Mutations in a minibinder against a bacterial phosphoribosyltransferase domain-containing protein

The surface this binder covers is built from several helices and neighbouring loops, where alanines, leucines and aromatic rings lie among arginines and histidines. It belongs to a bacterial phosphoribosyltransferase domain-containing protein, and the sequence used here may be just one domain of it.

Target sequence: MCQGRAAHGRDFCAGCAAALPYLGPACPRCAAPHDLASGATECGRCQTEAPAYTAGRALFRYAFPIDRLIQGLKYHGQLHHARVLGEALAAELAGRPLPECILPVPLHAARLRERGYNQSLELARVLARRLGVELDYRALQRTRATAPQTGLPLDQRARNVRQAFALAPGFSARHVAIVDDVMTSGHTADAAAKCLRRAGVEEVEVWVVARA

Starting binder, a helical minibinder of 93 residues: MSPDDYYYETAKEAFDELAEKKGKDPEELYKAVKKFFEKDLGKVKGPDEIFKDPKKYLKLLEEKAGLSSWSEDDKITLMVIAAIMFHAKAKSQ

Folding the sequences together gives this model.
Amino acid sequence: MCQGRAAHGRDFCAGCAAALPYLGPACPRCAAPHDLASGATECGRCQTEAPAYTAGRALFRYAFPIDRLIQGLKYHGQLHHARVLGEALAAELAGRPLPECILPVPLHAARLRERGYNQSLELARVLARRLGVELDYRALQRTRATAPQTGLPLDQRARNVRQAFALAPGFSARHVAIVDDVMTSGHTADAAAKCLRRAGVEEVEVWVVARA
Amino acid sequence: MSPDDYYYETAKEAFDELAEKKGKDPEELYKAVKKFFEKDLGKVKGPDEIFKDPKKYLKLLEEKAGLSSWSEDDKITLMVIAAIMFHAKAKSQ
Repeated sequence: MCQGRAAHGRDFCAGCAAALPYLGPACPRCAAPHDLASGATECGRCQTEAPAYTAGRALFRYAFPIDRLIQGLKYHGQLHHARVLGEALAAELAGRPLPECILPVPLHAARLRERGYNQSLELARVLARRLGVELDYRALQRTRATAPQTGLPLDQRARNVRQAFALAPGFSARHVAIVDDVMTSGHTADAAAKCLRRAGVEEVEVWVVARA
Repeated sequence: MSPDDYYYETAKEAFDELAEKKGKDPEELYKAVKKFFEKDLGKVKGPDEIFKDPKKYLKLLEEKAGLSSWSEDDKITLMVIAAIMFHAKAKSQ
């Protein structure tokens, strides 16, 4: 971390610390900003309603200018951003215990066809290469939500899309990380983590560039 | 190489690529942007000041580094890449 927690109090580092919204103290489980002196205690939400993921890692708050860089990656095909952001995240994660493999959060098939790439996979490729961690980009898959038995208006179909995941047959690991570009409410990560925990995974980390 | 070394090298490569794409000499752009970070951003008390008025700081970067023909997105990209690059360099020391 840059924010002066190591020997980063130099003048040129002061400018970079001001320019980017580095996360700072955060909940170790959900990576939400969390201003406790120790930094080791989970936030109140995780203490009372713990998500299925066991740890969260983020480099930035989702704020200007990081939000614009991520939007360019997500919506405008600026794939070189995945390289820069992925290396930055890898440097933050270096020296920590590593999972057996990392799993990018998959896009729905329709979105992948429209966009032509999965930004989370692009980030995961960088992380796997830099950290020397196995990448399994096929194990975690999205399933389609079923429509309710009532009518089928288009707005009801949009509301019935759910965060639903399945694992490829035979997937086995004790410790994994799921990779995404941004975590907001944590619902996507929680759904994916529940899927993994039901398959017997004991530790599920969430790795994101930015925490909203 | 360590992840910190790749962190700097990747950001530096992206910086140089952006400079060349936009018709700038990478070394001259590096010097101008470094000065902007040291002199102009070094006076900012925290990122919240930049978040309150991002156009001010993008315009200042434009003026100090000669980016009048650059899109807002390219200036933002330059600012982020440079911040990452300088942060990575500081960690390697």

Every structure and every effect on binding described here is computed, from a prediction of the interface, and none is measured.

At the start, the binder's first helix lies along the target's Arg83 to Ala94 stretch and reaches Arg130. The second helix covers the target's Gly15, Cys16 and Ala19, the third rests on Ala18, and the third and fourth gather around Phe64. The fifth runs across the site, from the target's Arg68 past Leu20 to Phe12.

The first design examines A83Y, and predicted binding is greatly diminished by it. The binder's Ala83, in the fifth helix, sits against the target's Leu20. With tyrosine there, the binder can no longer be placed on the target with confidence. The likely reason is that the helix lies close enough to leave room for a methyl group but not a ring.

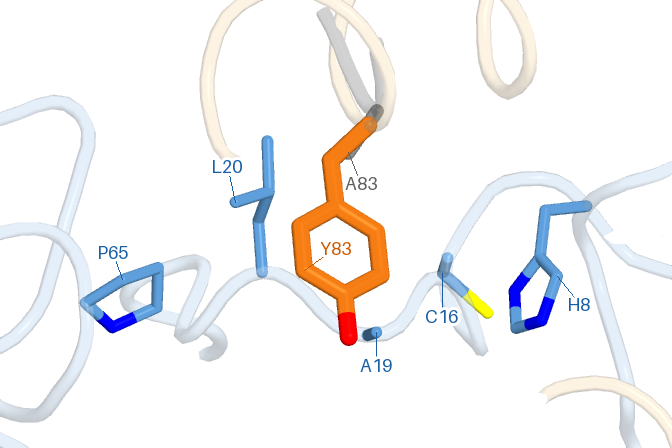
A83Y near the target's Cys16, Leu20 and Pro65, with the old side chain in gray, the new one in orange and target residues in blue. The close-ups each come from a single predicted structure, whose polar contacts are dashed; the discussion ignores those that don't recur across predictions.

With A90I on the binder, predicted affinity decreases relative to the starting design. Ala90, farther along the same helix, touches the target's Phe12. Isoleucine keeps that contact and reaches Cys16 too, so the added contact brings no benefit. Its branched side chain may fit awkwardly, or may suit the helix less well than alanine, which stays.

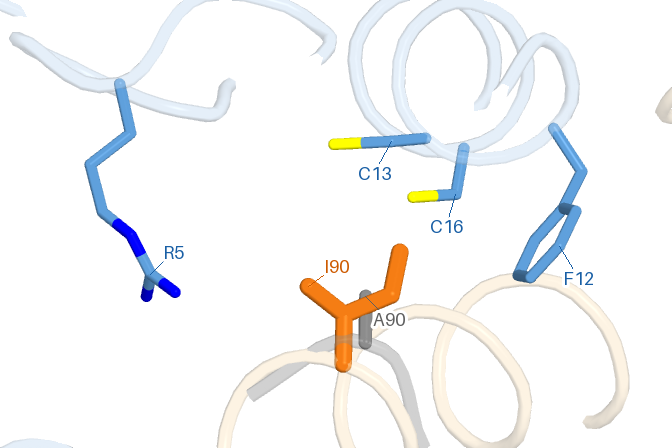
A90I beside the target's Phe12, Cys13 and Cys16.

In terms of predicted binding, K55E+T77S makes the binder superior to the starting design. Position 55, in the fourth helix, has no lasting contact with the target in either design. In the fifth helix, Thr77 leans on the target's Leu69, whereas Ser77 hydrogen bonds to His81. The binder's Ile76 now meets Leu69, and its Met79 meets the target's Phe64. Losing the threonine methyl may let the helix settle differently, but the two mutations arrive together and neither can be credited alone. Both are carried forward.

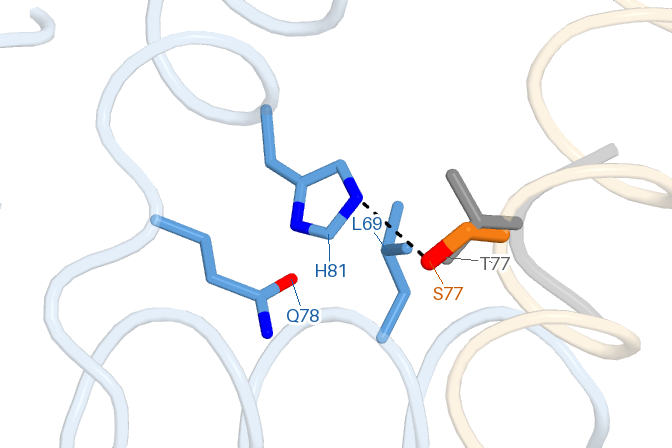
T77S with the target's Leu69, Gln78 and His81.

Bearing S77D+I84H, the binder is expected to bind far less strongly than the best design so far. Beforehand, its Ser77 bonds to the target's His81 and its Ile84 lies against the target's Val84. Afterwards there is no reliable placement from which to read contacts. Burying a charged aspartate could be costly, as could putting a polar ring on a hydrophobic patch, and this design cannot separate the two.

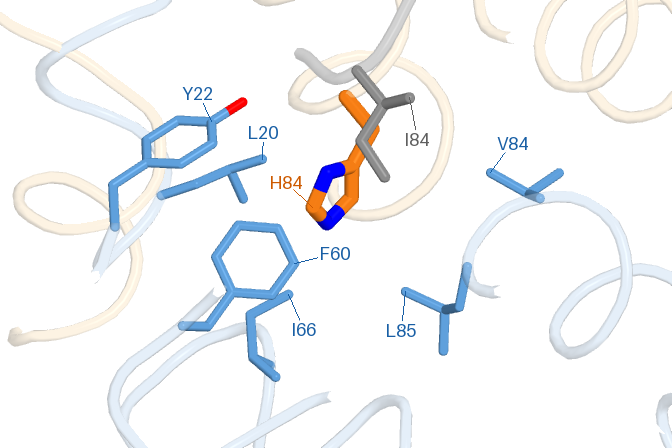
I84H, laid onto the earlier design's pose, among the target's Leu20, Tyr22, Ile66, Val84 and Leu85.

Here E9K is examined, and computed binding is enhanced by it. Position 9 is in the binder's first helix, and neither glutamate nor lysine holds a steady contact with the target, so the contacts do not explain the gain. The charge reversal might act within the binder itself. E9K is kept, alongside K55E+T77S.

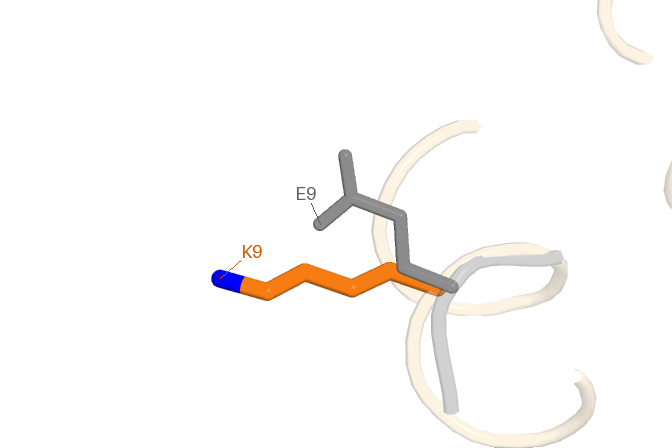
E9K on the binder, with no target residue close enough to be drawn.

For the F86Y variant, predicted affinity falls below that of the best design so far. Phe86, in the binder's fifth helix, rests on the target's Cys16, and tyrosine does the same. However, the binder's Ile84 loses the target's Val84, which suggests that accommodating the hydroxyl nudges the helix. Phenylalanine is retained.

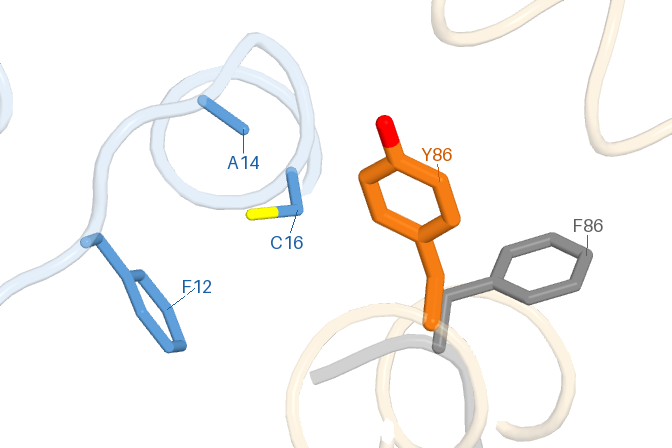
F86Y next to the target's Phe12, Ala14 and Cys16.

L41Q is predicted to make the binder far inferior to the best design so far. Leu41, in the second helix, covers the target's Gly15, while glutamine lies against Ala18 instead. In the fifth helix, Ile76 loses the target's Leu69 and Val80 loses its Ile66. Glycine leaves a shallow surface that leucine can cover well, and a polar amide probably makes a poorer lid.

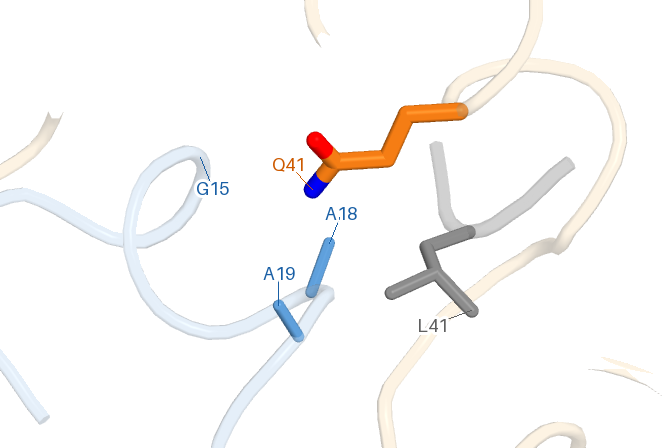
L41Q facing the target's Gly15, Ala18 and Ala19.

Carrying V44Y, the binder binds much less strongly in the prediction. Val44, in the loop after the second helix, only grazes the target's Ala18, and tyrosine does no more. The changes come elsewhere: the binder's Pro47 gains the target's Leu20 and its Phe51 gains Ala19 and Pro65, while Ile76 and Val80 lose the same contacts as with L41Q. The bulky ring may tip the binder toward its third helix at the expense of the fifth.

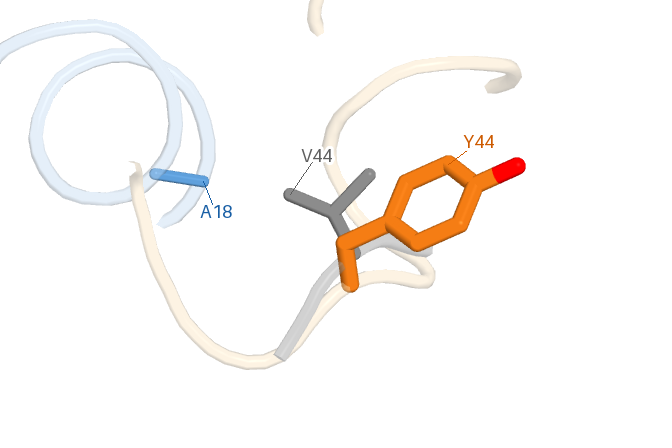
V44Y with the target's Ala18.

The next design examines F51E, and modelled binding is enhanced by it. In the best design so far, Phe51 of the third helix merely brushes the target's Phe64. Glutamate lies against the target's Ala63 and forms a salt bridge with Arg61, which gives up its pairing with the binder's Asp48. A polar side chain plausibly suits this spot beside an arginine better than a little-used hydrophobic ring. F51E is carried forward.

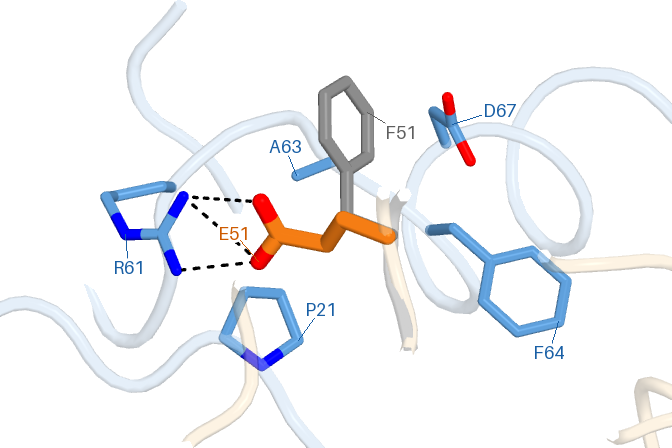
F51E among the target's Arg61, Ala63 and Phe64.

With M79R on the binder, computed affinity decreases relative to this new best design. Met79, in the fifth helix, lies across the target's Phe64 and Pro65. Arginine trades that packing for a hydrogen bond to the backbone of the target's Ala19. The binder's Val44 also settles on Ala18 and its Asp48 pairs with Arg61 again, but these do not compensate. A positive charge may be unwelcome on a hydrophobic patch whose neighbours include the target's Arg61 and Arg68.

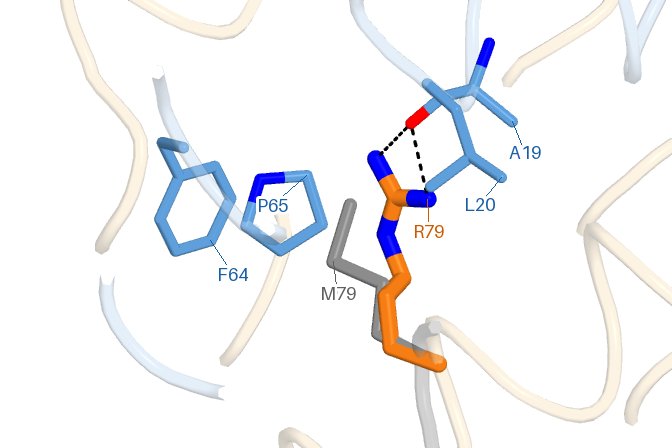
M79R with the target's Ala19, Leu20, Phe64 and Pro65.

As for predicted binding, E51S leaves the binder about on par with the best design so far. Serine gives up the salt bridge to the target's Arg61 and only skims Ala63 and Phe64. Meanwhile the binder's Asp48 takes over Arg61, and its Pro47 gains the target's Leu20 and Pro21. A bridge from position 51 therefore looks dispensable, and the earlier gain may owe more to replacing phenylalanine with something polar. Glu51 stays.

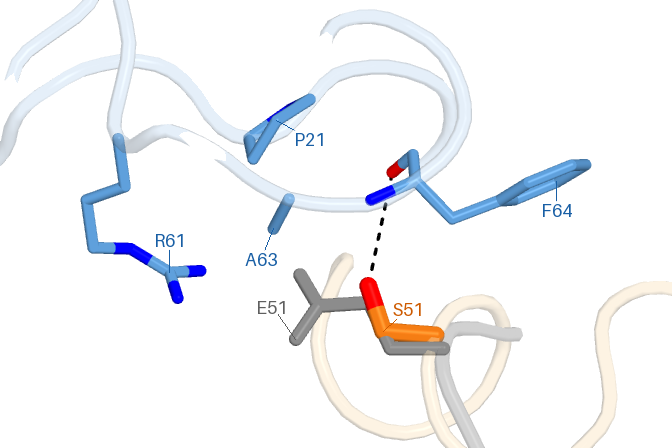
E51S near the target's Pro21, Arg61, Ala63 and Phe64.

Bearing M79E, the binder is expected to bind with essentially unchanged strength. Methionine's packing against the target's Phe64 and Pro65 dwindles to light contact with those residues and Ala19. The binder's Val44, Pro47 and Asp48 pick up the target's Ala18, Pro21 and Arg61, respectively. Since a negative charge is tolerated, the trouble with arginine is more likely its positive charge or its length than the missing methionine. Met79 is kept.

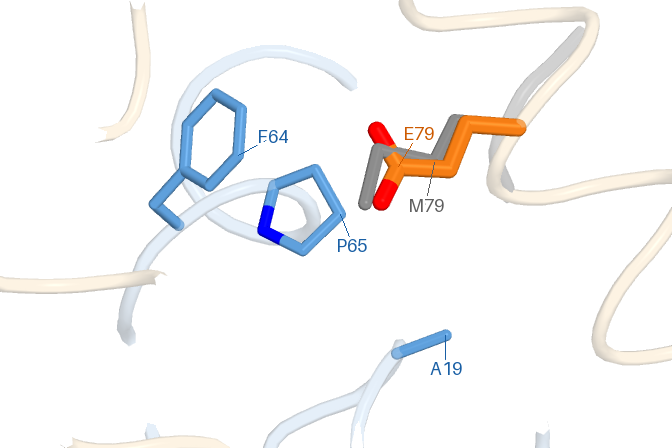
M79E beside the target's Ala19, Phe64 and Pro65.

Here P47I+L58V is examined, and predicted binding is sharply diminished. Pro47, in the binder's third helix, touches the target's Ala18, and isoleucine spreads over Ala18 through Pro21. In the fourth helix, valine still meets the target's Phe64, as Leu58 does. The binder's Val44 gains Ala18, but its Leu41, Glu51 and Ile76 lose the target's Ala19, Ala63 and Pro65, respectively. Isoleucine may act as a wedge, proline may be needed to shape its helix, or valine may support the fold less well. The loss cannot be assigned to either mutation alone.

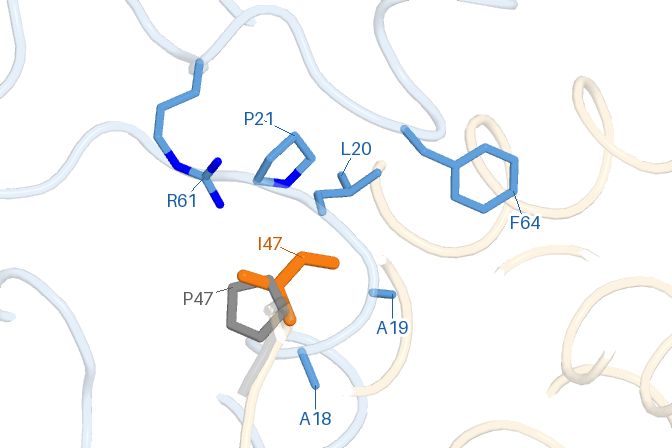
P47I with the target's Ala18, Ala19, Leu20 and Pro21.

For the Y6E variant, computed affinity roughly matches the best design so far. Tyr6, in the binder's first helix, lies against the target's Arg130. Glutamate keeps that contact and adds a salt bridge, but it also comes close to the target's Glu87, so attraction and repulsion may cancel. The binder's Pro47 and Asp48 gain the target's Pro21 and Arg61, with no net benefit. Tyrosine remains.

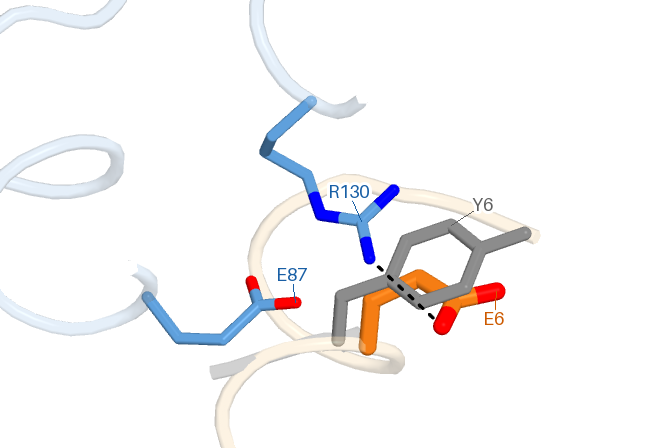
Y6E with the target's Glu87 and Arg130.

In modelled binding, F37D makes the binder inferior to the best design so far. Phe37, in the second helix, covers the target's Cys16 and Ala19, whereas aspartate touches Gly15 instead. Nearby, the binder's Val44 replaces its Pro47 on the target's Ala18, and its Ile50 reaches Ala19. A short, charged side chain is probably a poor substitute for a ring on this nonpolar surface.

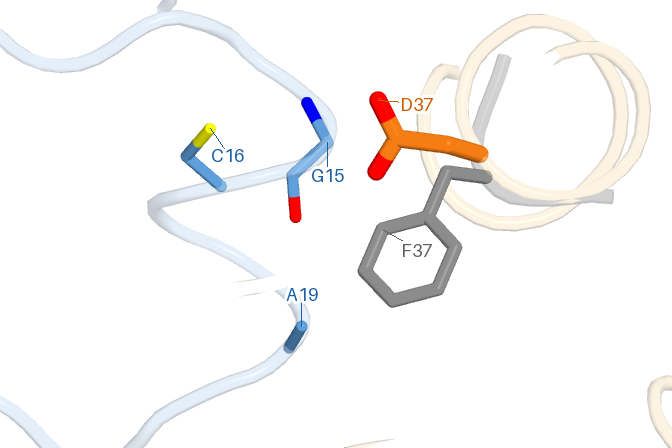
F37D facing the target's Gly15, Cys16 and Ala19.

The best design overall carries E9K+F51E+K55E+T77S. It is predicted to bind far better than the start, and its interface is modelled with confidence. In this complex the binder's Glu55, which has no steady partner when first introduced, forms a salt bridge with the target's Arg68.

Final sequence: MSPDDYYYKTAKEAFDELAEKKGKDPEELYKAVKKFFEKDLGKVKGPDEIEKDPEKYLKLLEEKAGLSSWSEDDKISLMVIAAIMFHAKAKSQ

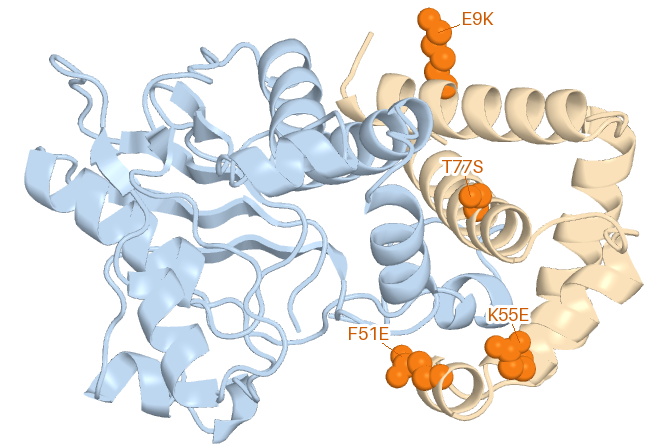
The whole final complex, with the target in pale blue, the binder in pale orange and the side chains changed by E9K+F51E+K55E+T77S as orange spheres.

For this target, the predictions favor a closely fitted hydrophobic face with polar residues around it. The binder's fifth helix carries much of that face, with Ile76 and Val80 on the patch around the target's Pro65 and Leu69, Ile84 on Val84 and Phe86 on Cys16. Binder positions 83 and 90 do better as alanine than with the larger residues tried. The target's Gly15 to Ala19 stretch favors nonpolar cover from the binder's Phe37 and Leu41, while the binder's Ile50, Pro54 and Leu58 surround Phe64.

Among the polar contacts, the favored design offers Ser77 to the target's His81, His87 to its His8, and acidic side chains to its Arg61 and Arg68. There is some latitude, since binder position 51 accepts glutamate or serine, and positions 6 and 79 tolerate glutamate. The predictions argue against added bulk at binder positions 44, 83, 86 and 90, polar replacements at 37 and 41, arginine at 79, and the pairs S77D+I84H and P47I+L58V. They also caution against counting on new local contacts when these loosen the packing of the fifth helix.